# Nanobody substitutions against ribosomal protein uS9

The target was small ribosomal subunit protein uS9: MIAVKKDKINGDALGTGRRKSSVARVRVRPGSGKITINGKSIEEYFVNDQHRYAITETLEAAGLTESVDLLIRVSGGGMTGQAGAVRMGLARALCSHDEALHDPMREGSFLTRDSRMKERKKPGLRGARRGVQFSKR

The starting nanobody, numbered sequentially rather than by an antibody scheme, was: QVQLQESGGGLVQAGGSLRLSCKASGITFRRFIGTWYRQAPGKERELVALILGPSVTSTVDSVKGRFTISRDNVQNTVYLEMNNLKPEDTAVYYCNARQAFLGNDYWGQGTQVTVSS

Co-folded model of the target and the binder:
């Protein structure tokens, strides 16, 4: 069992996520549910509900909604890429604390950009066929 | 006082089904990761299934397609639906609630599942 890495003083969990050219650095600490992204609230930074849900869904999955604060720095790419990078960085921060979460986070598509290609009916959002699956290497 | 109470175990023939329940008191299961483990005599306790949030689940390969974990936050209960049971599934099944980042970790007392051939 690999030891979990934490910030020494307050036990913060740290994770980095990437999606295309977007990079997010996510810090998780005990708290009350505040999410700060580049100095702004999640509602100010991500005006699109789907982008916000991509992030809050990860907290809900871990049972940590309202129990932690997130401090996030994200850059590069567009807003969809940034939301994906944040989602991955948060999932990685939690998995670095608990390795048992890795497989369920991957199966829930928190650590991958593509669980399957079958749902894209047009390129992009929902159900695609030429859609791209991003086979990993 | 935190308690996890498993129920629903028993004796069943191979190919049969059981539904295990784990009712929590003293915590709100919604704020925890729900997990089922099992331990056969003389063997190590092994992970069977895990639920994150309302619907993100994982099951080990040996039970994939046969076992389904779910939860009901209103009843504060986590379930394990076991279908097409095999004698190798015979074990004591334990419910676990934990918060990976926050460190809380609670166990039930276990419920026996026995699958006869």
């Amino acid at each position: 069992m690999i030891a979990v890495k934490k910030d020494k003083i307050n036990g913060d969990a740290l994770g980095t996520g990437r999606r295309k050219s977007s990079v997010a650095r996510v810090r998780v600490r005990p708290g009350s549910g505040k999410i700060t992204i580049n100095g702004k609230s999640i509602e100010e930074y991500f005006v699109n509900d789907q982008h916000r849900y991509a992030i809050t869904e990860t907290l809900e999955a871990a049972g940590l909604t309202e129990s932690v604060d997130l401090l996030i720095r994200v850059s590069g790419g567009g807003m969809t890429g940034q939301a994906g990078a944040v989602r991955m960085g948060l999932a990685r921060a939690l998995c670095s604390h608990d390795e048992a979460l890795h497989d369920p986070m991957r199966e829930g598509s928190f650590l991958t950009r593509d669980s399957r290609m079958k749902e894209r009916k047009k390129p992009g959002l929902r159900g695609a066929r030429r859609g791209v699956q991003f086979s990993k290497r | 006082q935190v308690q996890l109470q498993e129920s629903g175990g028993g004796l069943v023939q191979a190919g049969g089904s059981l539904r295990l329940s784990c009712k929590a008191s003293g915590i709100t299961f919604r704020r925890f990761i729900g997990t089922w483990y099992r331990q056969a005599p003389g063997k190590e306790r092994e992970l069977v299934a895990l639920i994150l949030g309302p619907s993100v689940t994982s099951t080990v390969d040996s039970v994939k397609g046969r076992f389904t974990i779910s939860r009901d936050n209103v009843q504060n209960t986590v379930y394990l639906e076991m279908n097409n049971l095999k004698p190798e599934d015979t074990a004591v099944y334990y419910c676990n609630a934990r918060q990976a980042f926050l460190g809380n970790d609670y166990w039930g007392q276990g419920t026996q599942v026995t699958v006869s051939s």

All structures and binding changes described here were computed, and none was measured experimentally.

## 1. Leu50Arg and Ser58Gly

With Leu50Arg and Ser58Gly, both in the binder's CDR2, predicted binding was much weaker than for the starting design, the first baseline. Both original side chains had rested against Pro104 in a target helix, whereas the variant could not be docked reliably. A proline ring offers a small nonpolar surface. Arginine may have crowded it with a long, charged side chain, while glycine left no side chain to cover it. Either could have been responsible.

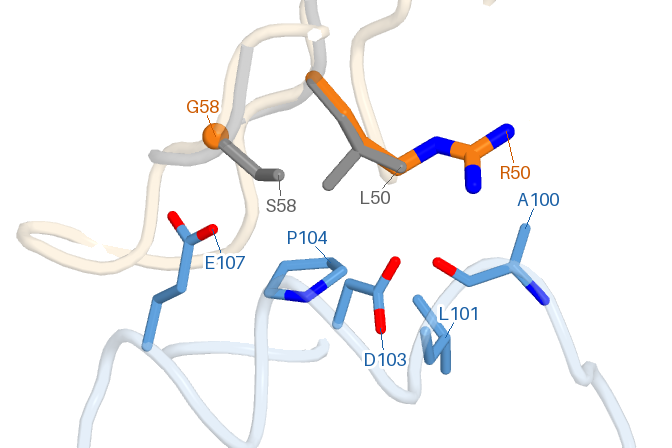
Leu50Arg and Ser58Gly overlaid on the baseline pose near target Ala100, Leu101 and Pro104, with old side chains gray, new ones orange and target residues blue. The close-ups each come from a single predicted structure, whose polar contacts are dashed; the text goes by what most predictions agree on, which may be fewer bonds.

## 2. Leu52Met and Phe101Leu

Pairing Leu52Met in CDR2 with Phe101Leu in CDR3 left predicted binding about the same, so the baseline stayed. Met52 touched target Ala61, Pro104 and Met105, just as leucine had. The binder's Phe101 had filled a largely nonpolar pocket formed by target Gly11, Asp12, Ala13, Val28, Arg29, Pro30, Val68 and His97. The smaller leucine kept Ala13, Val28 and His97 and added a backbone hydrogen bond with His97. Both substitutions preserved hydrophobic character, which probably explains why they were tolerated.

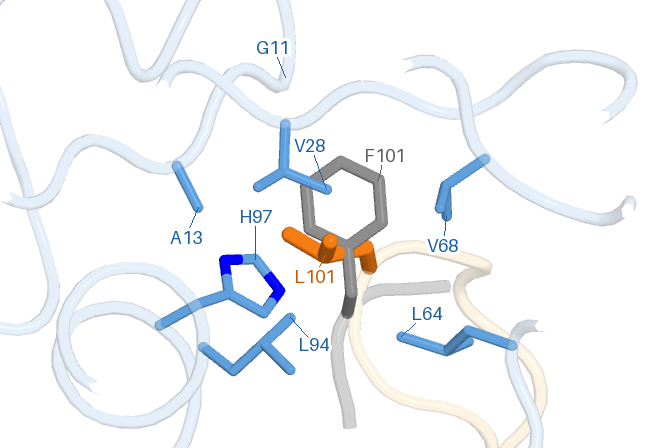
Phe101Leu among target Ala13, Val28, Val68, Leu94 and His97.

## 3. Ile33Glu and Val56Thr

Ile33Glu in CDR1, together with Val56Thr in CDR2, was expected to hurt binding badly. The binder's Ile33 had leaned on target Leu101, and its Val56 on target Gly108 and Phe110. No trustworthy binding mode emerged for the variant. Both substitutions put polar groups against nonpolar surface, where they would give up water without an obvious partner. Glutamate was the more drastic chemical change, but the pair did not reveal how much each contributed.

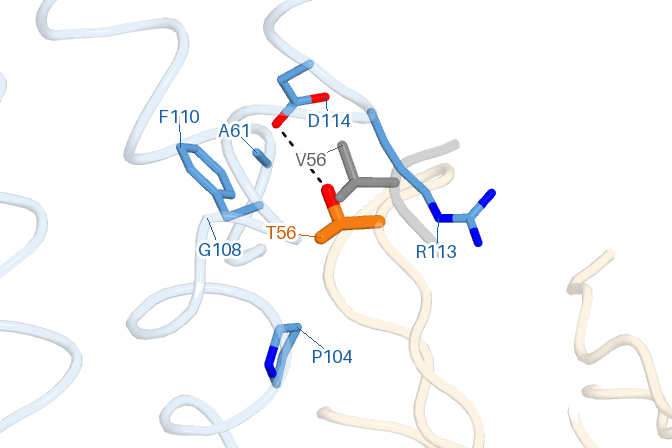
Val56Thr beside target Pro104, Gly108 and Phe110.

## 4. Arg31Gln and Arg98Ser

Predicted binding fell sharply with Arg31Gln in CDR1 and Arg98Ser in CDR3. The binder's Arg31 had only grazed target Gly63, Thr65 and Glu66, while its Arg98 had formed a salt bridge with Asp98 in a target loop. The variant's placement was too uncertain to read new contacts. Serine is short and uncharged, so losing the salt bridge is a plausible cause, although Arg31Gln removed a positive charge too.

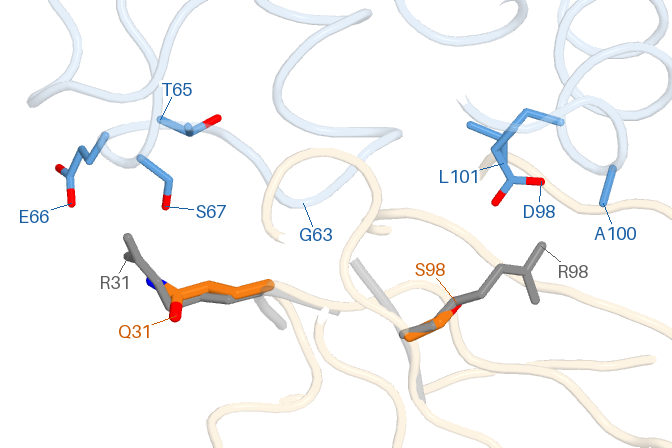
Arg31Gln and Arg98Ser superimposed on the baseline pose, with target Gly63, Thr65, Glu66 and Asp98.

## 5. Phe101Pro

Phe101Pro alone gave weaker predicted binding. The CDR3 phenylalanine had reached into the pocket between target Ala13, Val28 and His97, but with proline the nanobody had no dependable position on the target. Although nonpolar, proline has little reach, lacks a backbone NH and restricts the shape of a loop. Hydrophobicity by itself was evidently not enough here.

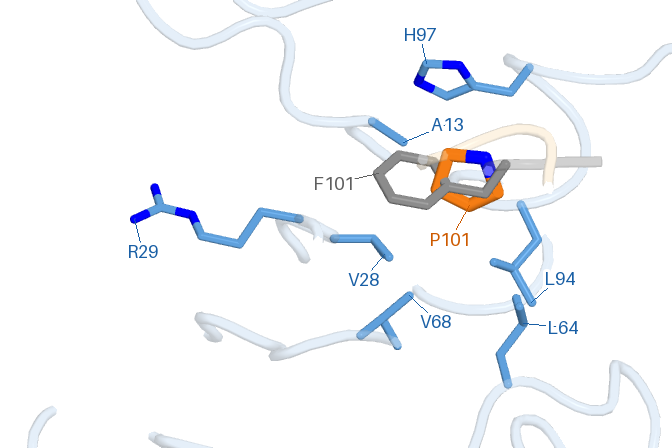
Phe101Pro with target Ala13, Val28, Leu64, Leu94 and His97.

## 6. Phe101Leu

On its own, Phe101Leu made no appreciable difference to predicted binding and was not kept. The binder's leucine met target Ala13, Val28, Leu94 and His97. It gave up the ring's contacts with Gly11, Asp12, Arg29, Pro30 and Val68, and the hydrogen bond seen in variant 2 did not recur. The pocket therefore seemed to accept an aliphatic side chain as readily as an aromatic one, provided it reached far enough.

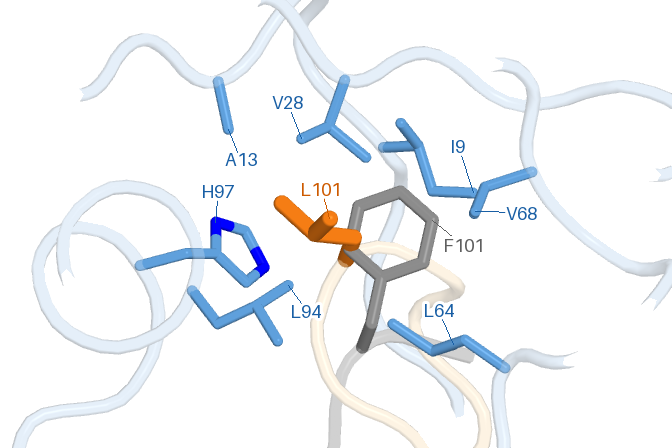
Phe101Leu alongside target Ala13, Val28, Leu94 and His97.

## 7. Val56Met

Val56Met in CDR2 was expected neither to help nor to hurt, and the baseline stood. Where valine had touched target Gly108 and Phe110, the longer methionine kept Phe110 and reached Ala61, Pro104 and Met105 instead of Gly108.

The nanobody also shifted. Its Leu52 traded target Met105 for Ala62, its Phe101 traded target Arg29 for Leu94, and its Ile33 lost target Leu101. The larger side chain appears to have redistributed the packing without a net benefit.

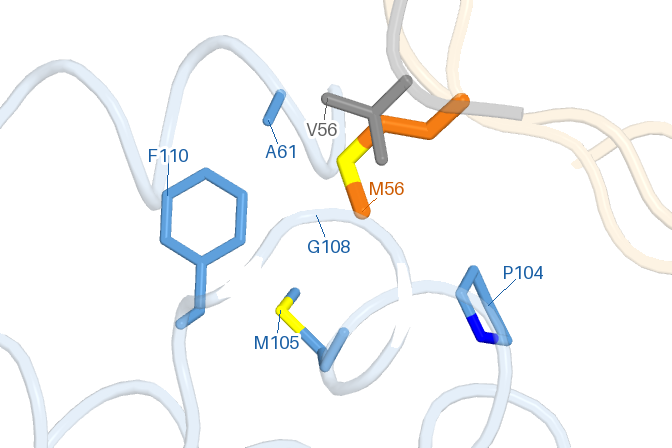
Val56Met against target Ala61, Pro104, Met105 and Phe110.

## 8. Val56Thr and Ala100Asp

Combining Val56Thr with the CDR3 substitution Ala100Asp made predicted binding far weaker. The binder's Val56 had lain against target Gly108 and Phe110, and its Ala100 had lightly brushed target Asp98 and Leu101. The variant did not settle into a credible complex. The new aspartate may have been repelled by target Asp98, or threonine's hydroxyl may have suited the nonpolar patch poorly. Val56Thr was also in variant 3, which made it suspect, but it was never tried alone.

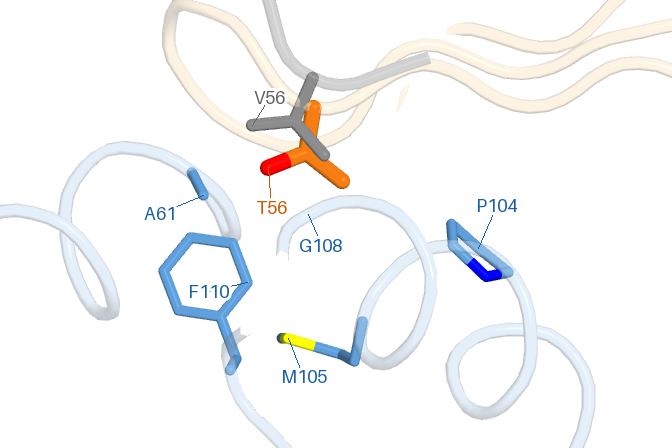
Val56Thr placed on the baseline pose near target Pro104, Gly108 and Phe110.

## 9. Gly53Ser and Gln99Arg

Gly53Ser in CDR2 and Gln99Arg in CDR3 together weakened predicted binding. The binder's Gly53 had made a main-chain hydrogen bond to the backbone of target Ala61, and its Gln99 had just skimmed target Gly63. The variant's own contacts could not be established. Serine can make the same backbone bond and Gln99 had little contact to lose, so the old contacts did not explain the drop.

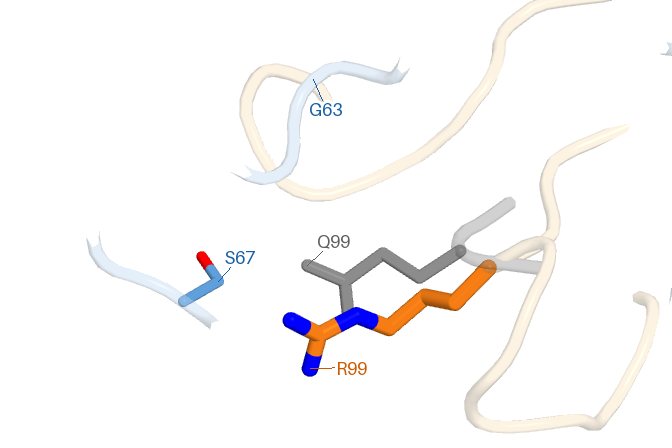
Gln99Arg near target Gly63 and Ser67.

## 10. Ile33Arg

The single CDR1 substitution Ile33Arg was expected to hurt binding severely. Isoleucine had made a hydrophobic contact with target Leu101, and with arginine no convincing complex was found. This time the loss belonged to position 33 alone. Alongside the glutamate in variant 3, it suggests that a charge of either sign fits poorly against this part of the target helix.

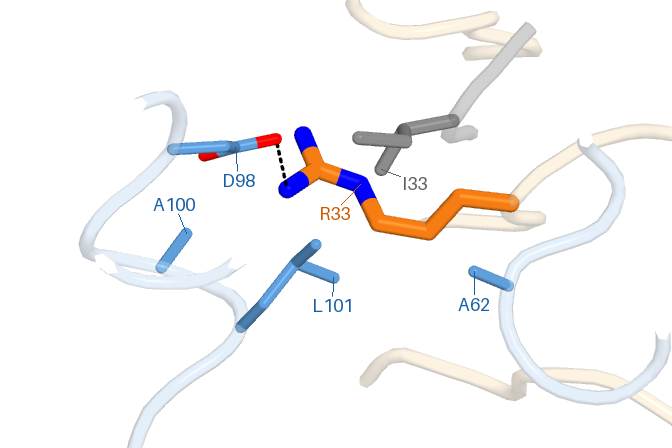
Ile33Arg with target Ala62, Asp98, Ala100 and Leu101.

## 11. Leu50Ile and Gly53Met

Predicted binding was stronger with Leu50Ile and Gly53Met in CDR2, and this variant became the baseline. Ile50 kept leucine's contact with target Pro104 and added target Ala100. Met53 lay against target Ala61, though the backbone hydrogen bond made by glycine was absent.

The pose shifted, bringing the binder's Leu52 onto target Leu101 and its Ser58 onto target Asp103. Fuller nonpolar coverage of the helical surface probably helped, but neither substitution could be credited separately.

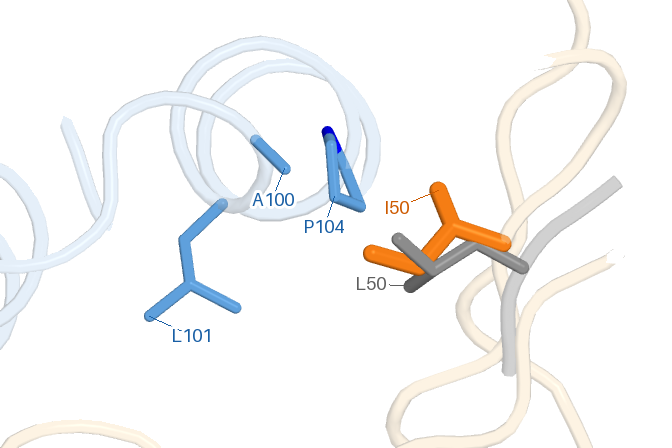
Leu50Ile next to target Ala100, Leu101 and Pro104.

## 12. Asn104Lys and Asp105Asn

Asn104Lys and Asp105Asn in CDR3 left predicted binding essentially unchanged and were not carried forward. Binder position 104 had no persistent target contact as either residue. The binder's Asp105 had touched target Lys6, which asparagine did not, and a hydrogen bond from its Arg31 to the backbone of target Thr65 also disappeared. These peripheral contacts seemed to contribute little, even though the loop became more positive near a target lysine.

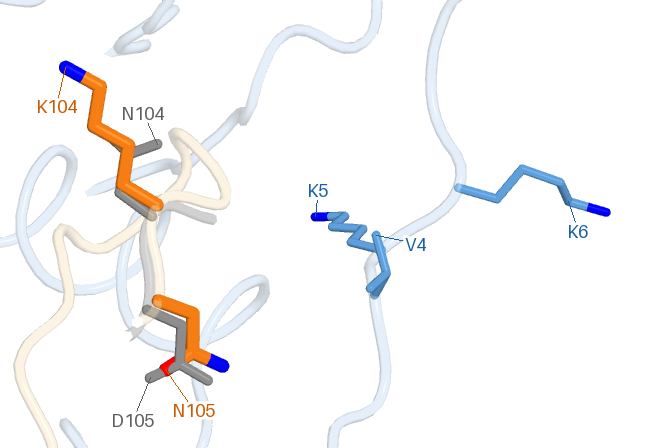
Asn104Lys and Asp105Asn near target Val4, Lys5 and Lys6.

## 13. Asn104Gln

With Asn104Gln, predicted binding again matched the baseline, which was retained. Neither amide made lasting contact with the target. Lengthening this CDR3 side chain by one methylene preserved its chemistry and brought no new partner within reach.

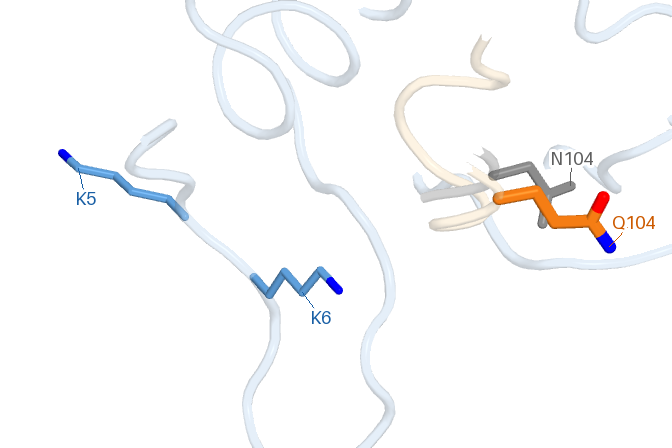
Asn104Gln with target Lys5 and Lys6.

## 14. Gly34Asn and Asn104Leu

Gly34Asn in CDR1 and Asn104Leu in CDR3 were together expected to help binding, and both entered the baseline. Neither position consistently touched the target before or after, so direct contacts did not account for the gain.

The differences lay elsewhere. The binder's Met53 gained the backbone hydrogen bond with target Ala61, its Ser58 hydrogen-bonded to target Glu107, and its Gln99 bonded to the backbone of target Ala62. Its Leu52 lost contact with target Leu101. One or both substitutions may have changed how the loops were presented.

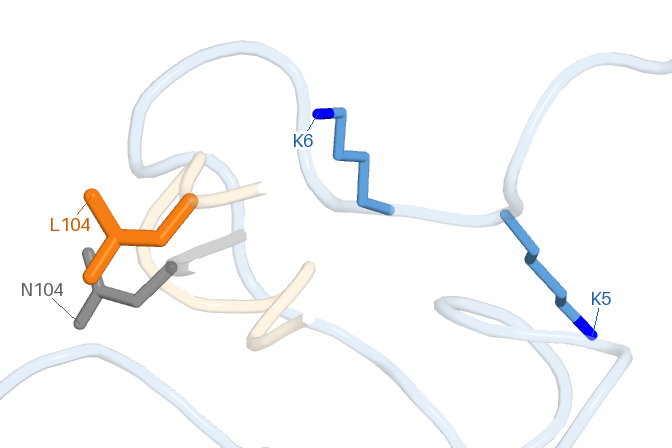
Asn104Leu with target Lys5 and Lys6.

## 15. Arg30Tyr and Phe101Arg

Arg30Tyr in CDR1, combined with Phe101Arg, produced much weaker predicted binding. The binder's Arg30 had made only glancing contact with target Gly63. Its Phe101 had been surrounded by target Ala13, Val28, Arg29, Pro30, Leu64, Val68, Leu94 and His97. No reliable arrangement was obtained for the variant. Burying a charge among those mostly nonpolar residues seems the likelier problem, though the tyrosine could not be cleared.

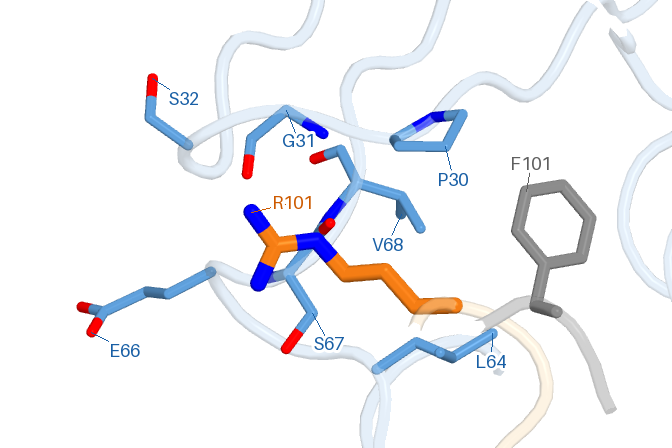
Phe101Arg overlaid on the baseline pose near target Pro30, Leu64, Ser67 and Val68.

## 16. Ser58Ala and Phe101Asp

Ser58Ala in CDR2 and Phe101Asp in CDR3 were expected to hurt binding greatly. The binder's Ser58 had touched target Asp103 and Pro104 and hydrogen-bonded to Glu107, while its Phe101 had occupied the pocket. Where the variant would sit was unclear. Alanine removed the bonding hydroxyl, and aspartate replaced a large hydrophobic ring with a short, charged group. The result fitted a pocket that disfavors charge, although both substitutions may have contributed.

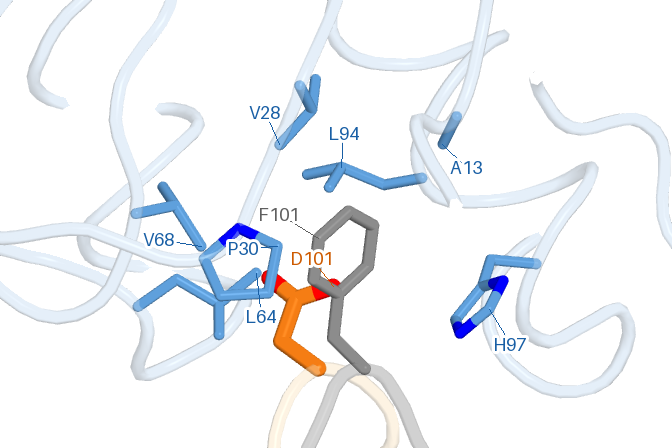
Phe101Asp superimposed on the baseline pose among target Ala13, Val28, Leu64, Leu94 and His97.

## 17. Phe101Met

Phe101Met alone strengthened predicted binding and was kept. Methionine retained contacts with target Ala13, Val28, Arg29, Leu64, Leu94 and His97, while giving up Pro30 and Val68. The binder's neighboring Ala100 moved its contact from target Asp98 to His97, and its Ser58 lost the hydrogen bond to target Glu107.

The gain thus came without broader contact in the pocket. A flexible, unbranched hydrophobic chain may have fitted it more comfortably than a rigid ring. Leucine had been neutral, though on an earlier baseline.

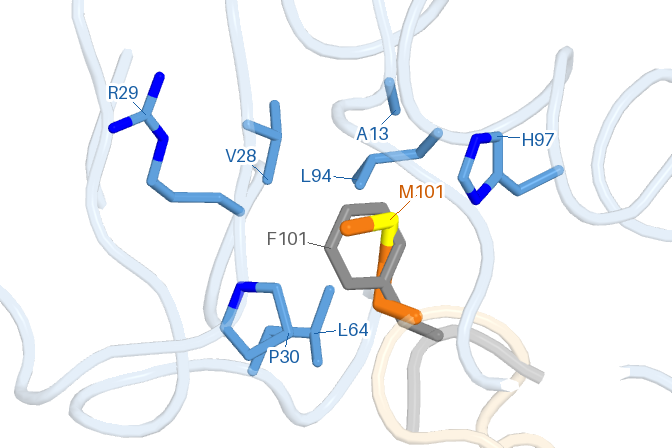
Phe101Met among target Ala13, Val28, Arg29, Leu64, Leu94 and His97.

## The final design and what the predictions favor

Variant 17 was the best design, carrying Gly34Asn, Leu50Ile, Gly53Met, Phe101Met and Asn104Leu. Its interface was modelled with confidence, and its predicted binding was far stronger than that of the starting nanobody.

Its sequence was: QVQLQESGGGLVQAGGSLRLSCKASGITFRRFINTWYRQAPGKERELVAIILMPSVTSTVDSVKGRFTISRDNVQNTVYLEMNNLKPEDTAVYYCNARQAMLGLDYWGQGTQVTVSS

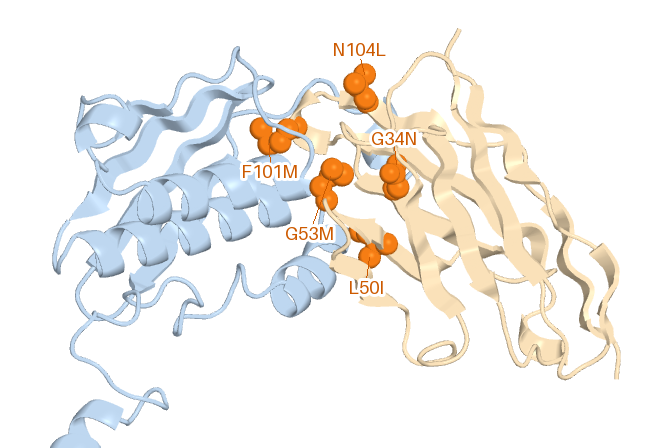
The whole final complex, with the target pale blue, the binder pale orange and side chains that differ from the start shown as orange spheres.

The predictions favored nonpolar contact at two sites. The pocket lined by target Ala13, Val28, Leu64, Leu94 and His97 called for a hydrophobic side chain with some reach at binder position 101. Methionine did best, leucine matched phenylalanine, and the binder's Leu102 covered target Pro30 and Leu64 alongside. The helical surface around target Ala61, Leu101 and Pro104 suited the binder's Ile33, Ile50, Leu52, Met53 and Val56, with Ser58 at its edge.

Polar contacts bordered these sites in the final model. The binder's Arg98 and Arg30 formed salt bridges with target Asp98 and Glu60, respectively, and its Arg31 hydrogen-bonded to target Ser67. Its Met53 backbone and Gln99 bonded to the main chain of target Ala61 and Ala62. Binder position 104 tolerated varied side chains, and Leu104 is best kept with Asn34, since their predicted benefit was seen only as a pair.

The clearest things to avoid were arginine at binder position 33 and proline at 101, each predicted to weaken binding on its own. Paired substitutions also argued, less conclusively, against other charges at 33, 50, 100 and 101, threonine at 56, and the loss of Arg98 or Ser58.